The target was a hemerythrin domain-containing protein from the Terrabacteria group. The site was a largely helical surface with an adjoining loop, where nonpolar side chains and exposed backbone lay among charged residues.

Target sequence: MADSVVGDALEREHREIDAGLAEFRRLLGQGESRSEPLQDACRALRRHIFIEEEVLFPPLRAAGLFGPVTVMLMEHAEIWRILDELEPLVTSVGDHLVIELALASLSRVLHEHNMKEEQILYPQADQIPGVDVKREVLQLLEGGEMPTGWVCQRLAGGQ

The starting design was a 65-residue minibinder with three helices: MRKSKSGDDERREEAIEEFFELFVEYSGGDPDPAEFFESEMSSLDELDVDDLEEELEILKELLEL

In silico complex, binder last:
Amino acid sequence: MADSVVGDALEREHREIDAGLAEFRRLLGQGESRSEPLQDACRALRRHIFIEEEVLFPPLRAAGLFGPVTVMLMEHAEIWRILDELEPLVTSVGDHLVIELALASLSRVLHEHNMKEEQILYPQADQIPGVDVKREVLQLLEGGEMPTGWVCQRLAGGQ
Amino acid sequence: MRKSKSGDDERREEAIEEFFELFVEYSGGDPDPAEFFESEMSSLDELDVDDLEEELEILKELLEL
Repeated sequence: MADSVVGDALEREHREIDAGLAEFRRLLGQGESRSEPLQDACRALRRHIFIEEEVLFPPLRAAGLFGPVTVMLMEHAEIWRILDELEPLVTSVGDHLVIELALASLSRVLHEHNMKEEQILYPQADQIPGVDVKREVLQLLEGGEMPTGWVCQRLAGGQ
Repeated sequence: MRKSKSGDDERREEAIEEFFELFVEYSGGDPDPAEFFESEMSSLDELDVDDLEEELEILKELLEL
């Protein structure tokens, strides 16, 4: 059994984010307007993307995974745009139907995206030589914060 | 068909062409083909053909998910 500590930790965060989104969707369906579960899930998802794009993906690209990393970057931008649309709707107590449609779109895109990472990229990540990248990913997952103002690399095609 | 190309040259040409086709199909023509070539293909040219074909198979597997 290969040691997949980084892959396991990243998958675990996927499940935690999924659970937060699901909790908010259940609350929304019950007429509840409390936004904290969504805000927490979105914050975790943005940080997750930051960790991947700035720490995990560069050595994967250097190891030759140009195509797979490029696809993930394109999908991160789509996810980021959905988050940018969703968060103001919830903060402004927008139309619940509009919010649910955005959540359904996010969940579908994220599910397909996460499957690719979990089955293809994360196993390759465990093959990265050296302990520094793995340690940095784990430290950021434990308690790191995304830098203020950071956005994913392919948002708006580099403006 | 000319017989002057090596087997590795033909394999490399086919793999690069397929990389290009997969990205165009996936992206709907974005990034622009010339931009993709300039930014990515010099790194692909540095791989030996066995490694290039392996990367192509990984990309194909990923896109099928």

All structures and outcomes described here were computed from a structural model and remain unverified by measurement. Each trial was compared with the template, the best design up to that point.

## Trial 1: Y26E

In the binder's first helix, Tyr26 rested against target Val71 and Met74 and hydrogen-bonded to Glu75. Carrying Y26E, the binder was predicted to bind about like the template, which was retained. Glu26 kept the nonpolar contacts but brought a like charge near Glu75. New contacts, from binder Phe19 to target Phe66 and binder Glu40 to target Thr70, may have compensated.

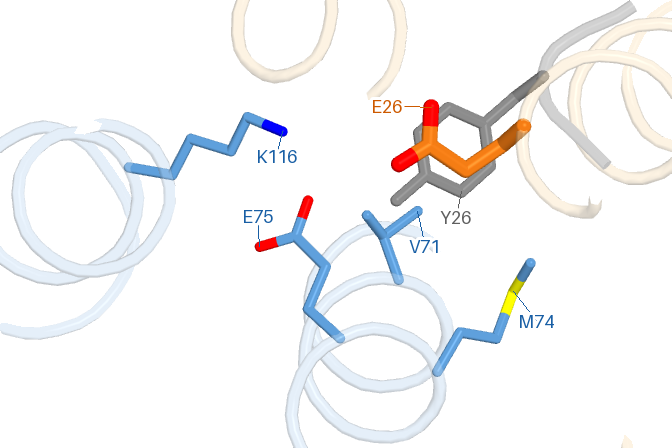
Y26E beside target Val71, Met74, Glu75 and Lys116, with the old side chain gray, the new one orange and target residues blue. Here and below, any dashes link polar atoms that lie close in one sampled model; the text counts only contacts that most of the models share.

## Trial 2: F19W/E40D/E55I

Binder Phe19 grazed target Gly67, Glu40 in the second helix grazed Phe66 and Thr70, and Glu55 in the third lay against Gly64 and Leu65. On this prediction, F19W/E40D/E55I would make binding much weaker. The variant could not be placed reliably. Isoleucine may have suited the exposed loop backbone poorly, but no substitution could be singled out.

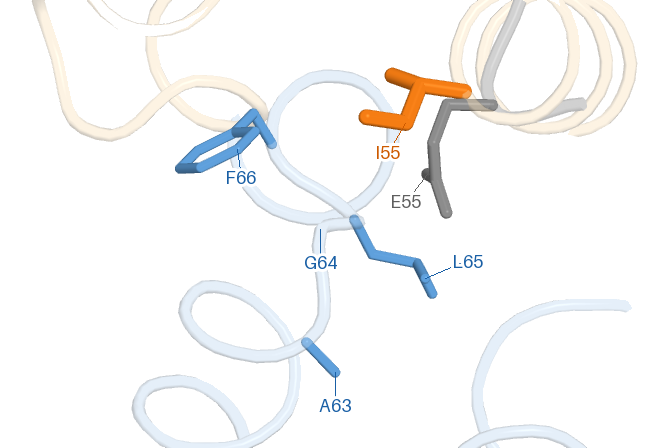
E55I, laid onto the template's pose, beside target Ala63, Gly64, Leu65 and Phe66.

## Trial 3: L62W

Leu62, in the binder's third helix, nestled among target Pro68, Val71, Met72, Lys116 and Ile120. L62W was predicted to hurt binding badly. No dependable pose emerged, plausibly because the broad, rigid indole did not fit the space that leucine filled.

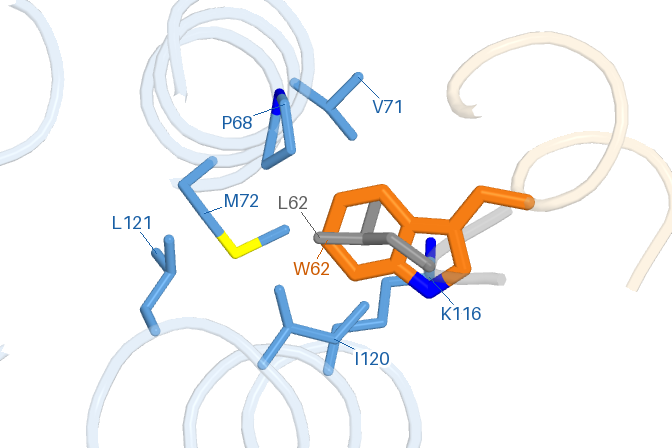
L62W among target Pro68, Val71, Met72, Lys116, Ile120 and Leu121.

## Trial 4: E40V/E55F/L59Q

This trial replaced binder Glu40, near target Phe66 and Thr70; Glu55, against Gly64 and Leu65; and Leu59, which covered Gly67 and Pro68. For predicted binding, E40V/E55F/L59Q was very harmful, leaving the complex poorly defined. Removing two carboxylates and making a nonpolar contact polar could each have contributed.

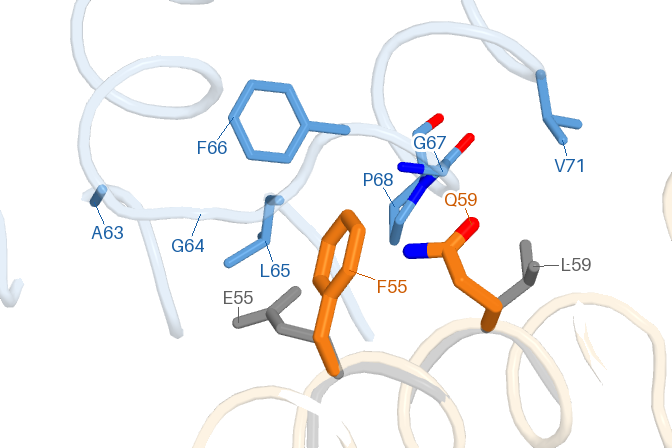
E55F and L59Q, laid onto the template's pose, beside target residues 63 to 68 and Val71.

## Trial 5: S43P/L62Q/L65K

Binder Ser43 touched target Phe66, Leu62 filled the hollow by Met72, and the terminal Leu65 met Lys116, Gln119 and Ile120. The S43P/L62Q/L65K variant was dropped, with far weaker predicted binding and no trustworthy pose. Possible causes included proline disturbing the second helix, glutamine in a nonpolar hollow, and repulsion from target Lys116.

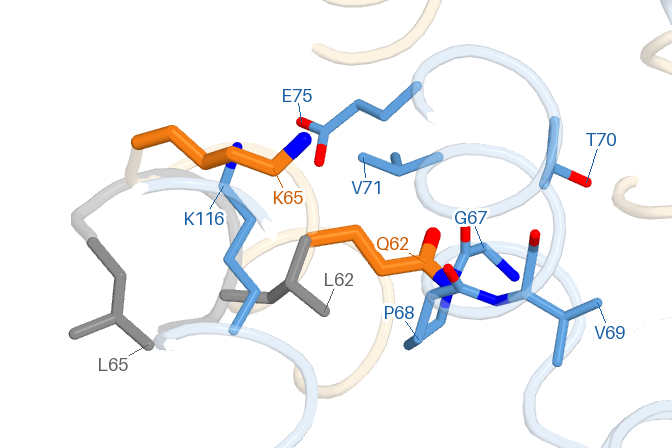
L62Q and L65K, laid onto the template's pose, near target Pro68, Val71, Glu75 and Lys116.

## Trial 6: S43T/L59G/L62F

Here the binder residues were Ser43, against target Phe66; Leu59, over Gly67 and Pro68; and Leu62 in its hollow. Carrying S43T/L59G/L62F, the binder was expected to bind far worse than the template. Its placement was uncertain. Glycine removed a contacting side chain and favors helices poorly, while phenylalanine may have crowded the hollow.

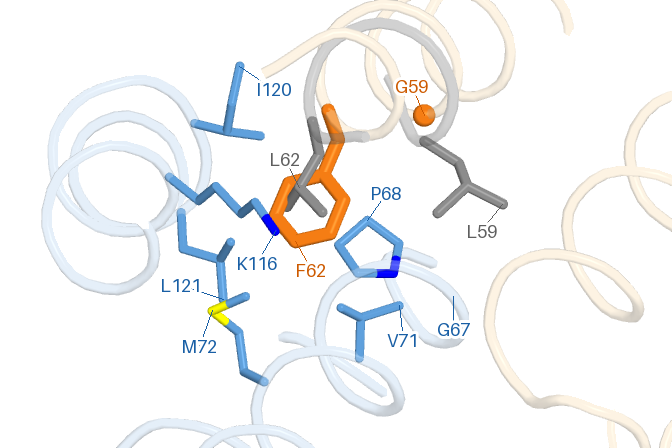
L62F and L59G beside target Gly67, Pro68, Val71, Met72, Lys116 and Ile120.

## Trial 7: F23T

Phe23, in the binder's first helix, leaned on target Thr70. On this prediction, F23T would make binding weaker. Thr23 only brushed Met74, and a new contact between binder Phe19 and target Phe66 did not make up the difference. Threonine was probably too small to replace the ring's surface.

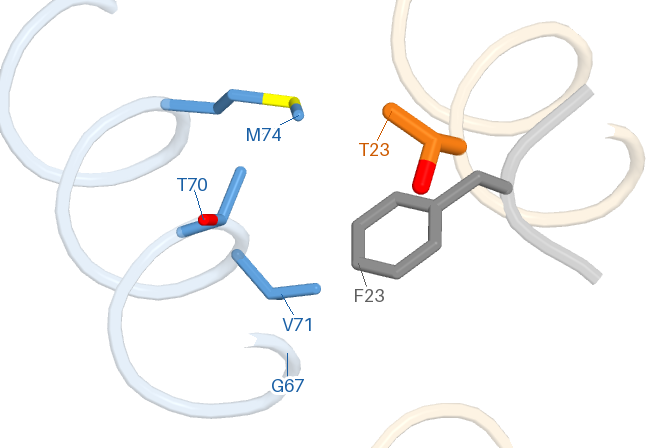
F23T beside target Gly67, Thr70, Val71 and Met74.

## Trial 8: L59V

Binder Leu59 covered target Gly67 and Pro68. L59V was predicted to hurt binding severely, and the model found no convincing arrangement. Nonpolar character alone seemed insufficient: valine has a shorter reach than leucine and is less suited to a helix.

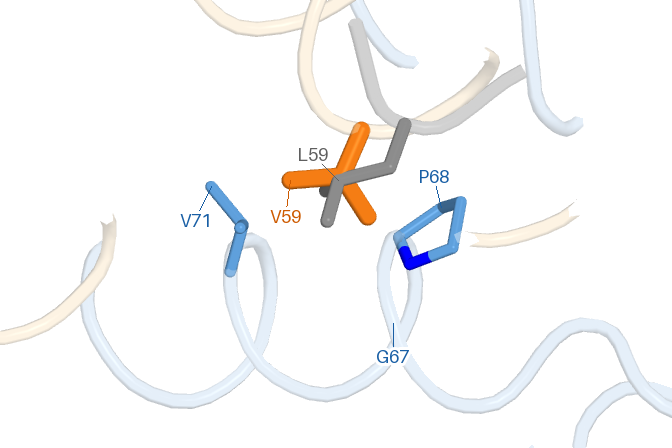
L59V beside target Gly67, Pro68 and Val71.

## Trial 9: P33A

Pro33, in the binder's second helix, had no lasting contact with the target. For predicted binding, P33A was highly beneficial, and the variant became the template.

Ala33 touched target Met74, binder Phe19 and Phe23 reached Phe66, and Phe23 also met Val71. Binder Tyr26, Ser43 and Leu59 let go of Met74, Phe66 and Pro68, respectively. Such scattered changes suggested that freeing the backbone from proline's ring let the binder settle differently.

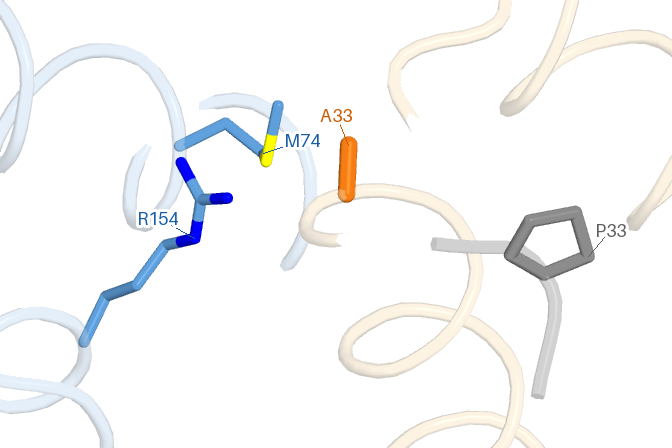
P33A near target Met74 and Arg154, with the old binder laid onto the new pose.

## Trial 10: K3H

Lys3, in the binder's N-terminal loop, made no regular contact with the target. The K3H variant brought no appreciable predicted gain or loss and was set aside. Histidine likewise stayed clear of the interface.

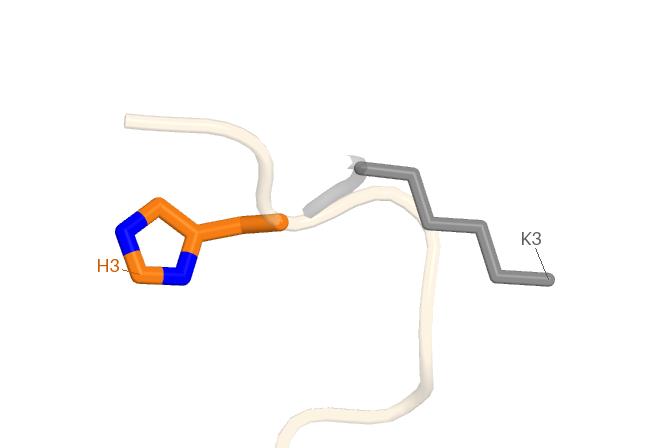
K3H, with the old binder laid onto the new pose and no target residue close enough to draw.

## Trial 11: F36W/L47V/E55D

Binder Phe36, in the second helix, lay against target Leu73, Met74 and Arg154, while Leu47 sat in a loop without steady contacts. Glu55 touched Gly64 and hydrogen-bonded to the Phe66 backbone. Carrying F36W/L47V/E55D, the binder was predicted to bind better, and it became the template.

Trp36 kept the old contacts and added Thr70, while Val47 remained disengaged. Asp55 lay along Gly64, Leu65 and Phe66 and hydrogen-bonded to the backbone of both Phe66 and Gly67. Binder Leu63 gained target Val71, whereas Ala33 lost Met74 and Glu40 lost Thr70. Both the larger ring and the shorter acid may have helped, but their shares could not be separated.

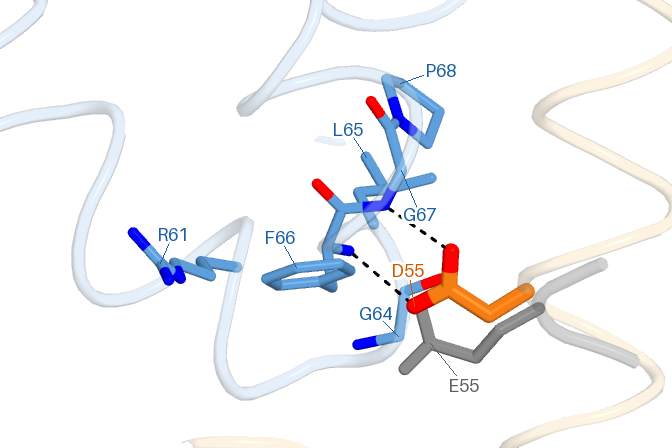
E55D beside target Arg61, Gly64, Leu65, Phe66, Gly67 and Pro68.

## Trial 12: E54A

Glu54, in the binder's third helix, did not engage the target. On this prediction, E54A would leave binding essentially unchanged, so the template stood. Alanine made no contact either, and the separation of binder Leu63 from target Val71 carried no evident cost.

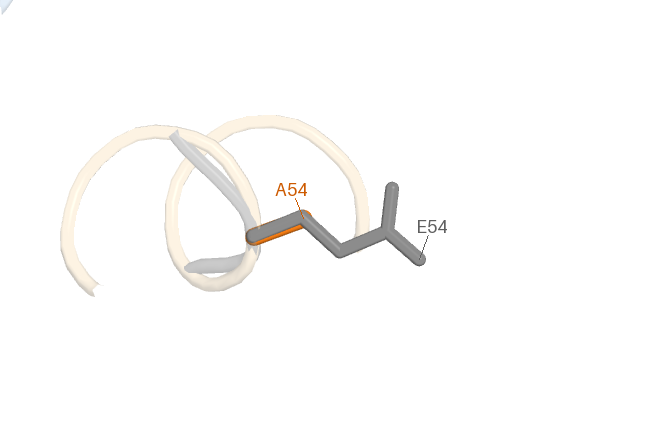
E54A, with no target residue close enough to draw.

## Trial 13: D51S

Binder Asp51, in the same helix, also lacked a steady partner on the target. D51S made little difference to predicted binding and was not adopted. Serine stayed off the interface too, suggesting that this charge was dispensable.

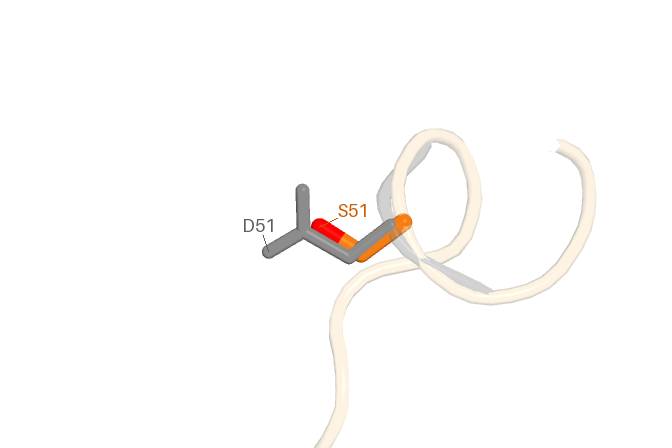
D51S, with no target residue near enough to appear.

## Trial 14: D55Q

Binder Asp55 lay along the target loop, hydrogen-bonded to the backbone of Phe66 and Gly67. For predicted binding, D55Q was very harmful. Glutamine kept the surface contacts but lost the hydrogen bonds. Binder Phe23 and Ile58 also left Phe66 and Pro68, respectively, although Tyr26 regained Met74. A compact carboxylate probably accepted bonds from these backbone amides better than the longer, neutral side chain could.

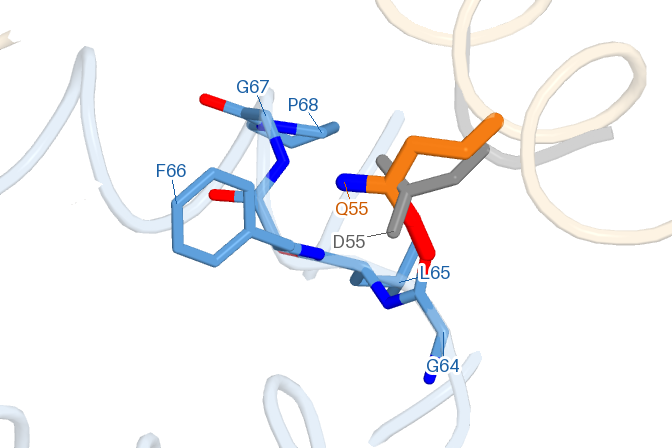
D55Q beside target Gly64, Leu65, Phe66, Gly67 and Pro68.

## Trial 15: I58A

Ile58, in the binder's third helix, touched target Leu65 and Pro68. The I58A variant showed no clear gain or loss in predicted binding, and the template was kept. Alanine retained only Pro68, so the contact with target Leu65 appeared to contribute little.

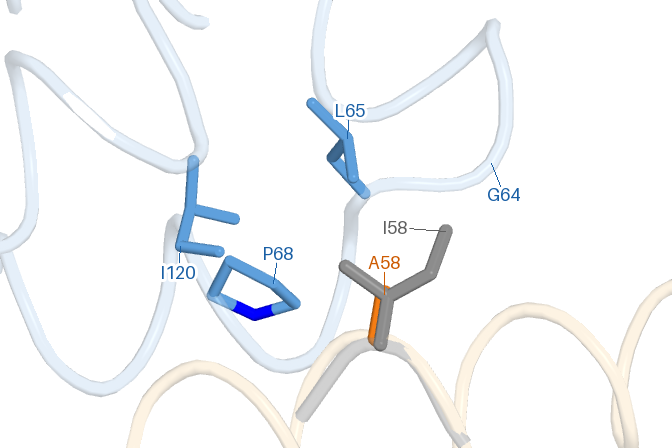
I58A beside target Gly64, Leu65, Pro68 and Ile120.

## Trial 16: A15L/S27V/D45P

Binder Ala15 and Ser27, in the first helix, and Asp45, in the second, had no persistent target contacts. Carrying A15L/S27V/D45P, the binder was predicted to bind worse than the template. Of the new residues, only Val27 reached the target, skimming Met74. Binder Phe19 and Phe23 lost Phe66, and Phe23 also lost Gly67. The cause was probably indirect, perhaps a shift in the binder's helices.

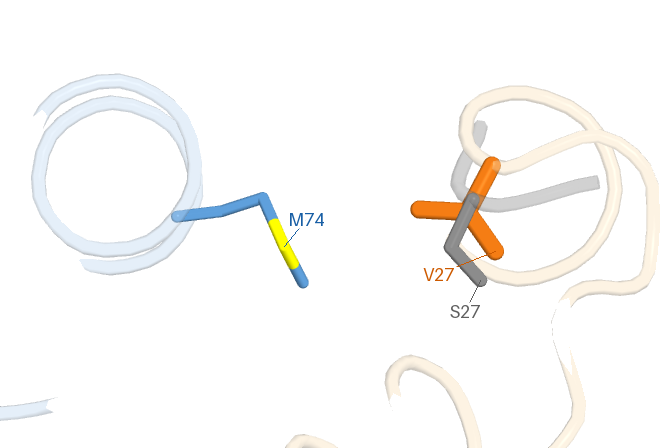
S27V beside target Met74.

## Trial 17: M41I/D55S/L62Y

Binder Met41 touched target Phe66, Asp55 held the Phe66 and Gly67 backbone, and Leu62 occupied its hollow. On this prediction, M41I/D55S/L62Y would make binding much weaker.

Ile41 lost its contact, Ser55 bonded instead to the backbone of Gly64 and Gly67, and Tyr62 kept leucine's neighbors. Binder Phe23 and Glu40 also left Phe66, with Glu40 now meeting Thr70, and Leu63 left Val71. Poorer coverage of Phe66 was one plausible cause, though no substitution was isolated.

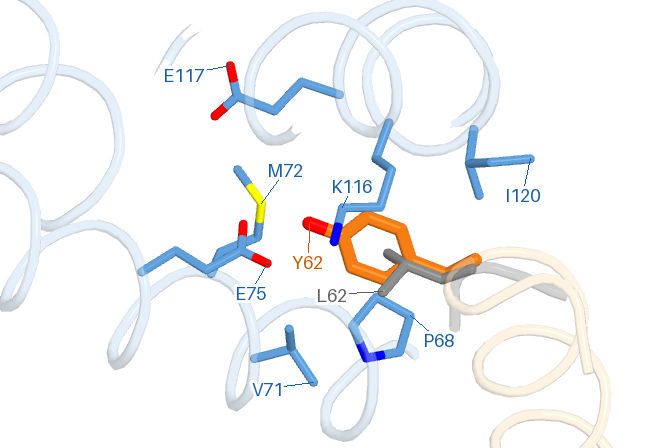
L62Y among target Pro68, Val71, Met72, Glu75, Lys116, Glu117 and Ile120.

## Trial 18: E40Y

Binder Glu40 formed a salt bridge and a backbone hydrogen bond with target Arg61 and touched Phe66. E40Y was predicted to hurt binding greatly. Tyrosine rested against Arg61, Phe66 and Leu73 but kept neither polar interaction. Binder Phe23 lost Phe66 and Gly67, and Phe37 lost Met74, although Tyr26 gained it. Aromatic surface apparently could not replace the charge pairing.

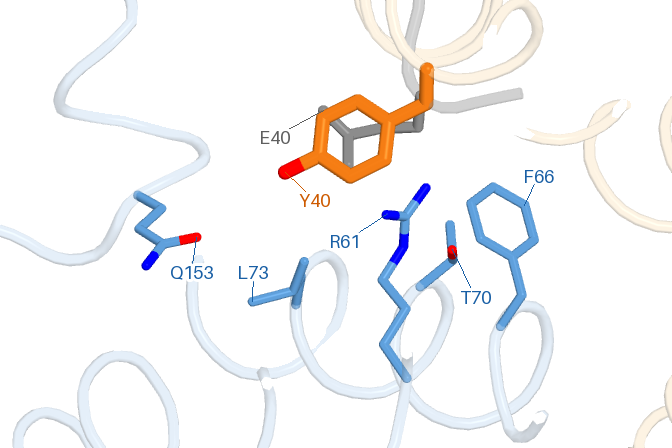
E40Y beside target Arg61, Phe66, Thr70, Leu73 and Gln153.

## The resulting design

The best design came from trial 11 and carried P33A/F36W/L47V/E55D. It had a confidently modelled interface and far better predicted binding than the starting design.

Final sequence: MRKSKSGDDERREEAIEEFFELFVEYSGGDPDAAEWFESEMSSLDEVDVDDLEEDLEILKELLEL

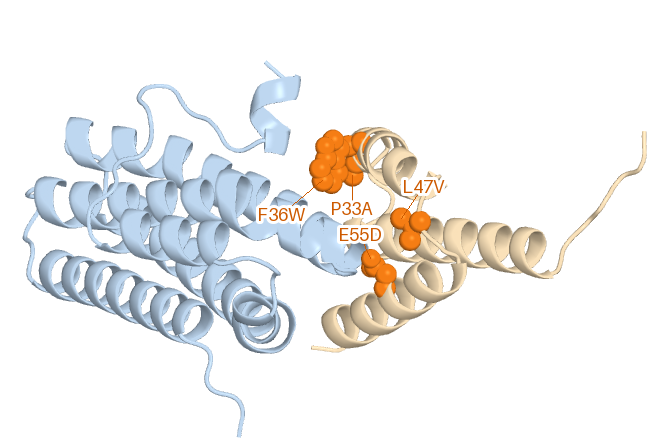
The whole final complex, with the target pale blue, the binder pale orange and side chains that differ from the start as orange spheres.

The predictions favored a broad nonpolar binder face with well-placed acids. Binder Phe23 spanned target Phe66, Gly67, Thr70 and Val71, while Phe19, Met41 and Leu44 also covered Phe66. Trp36 lay over Thr70, Leu73, Met74 and Arg154, though its benefit was never isolated. Leucine was favored at binder position 59, over Gly67, and at position 62, in the hollow by Met72 and Ile120. Among the acids, binder Glu40 paired with target Arg61, and Asp55 bonded to the backbone of Phe66 and Gly67.

Binder positions 3, 26, 51, 54 and 58 tolerated the substitutions tried. The predictions argued against proline at 33, where alanine did much better, and against shrinking Phe23 or Leu59, enlarging Leu62, or giving up the carboxylate at 40 or 55.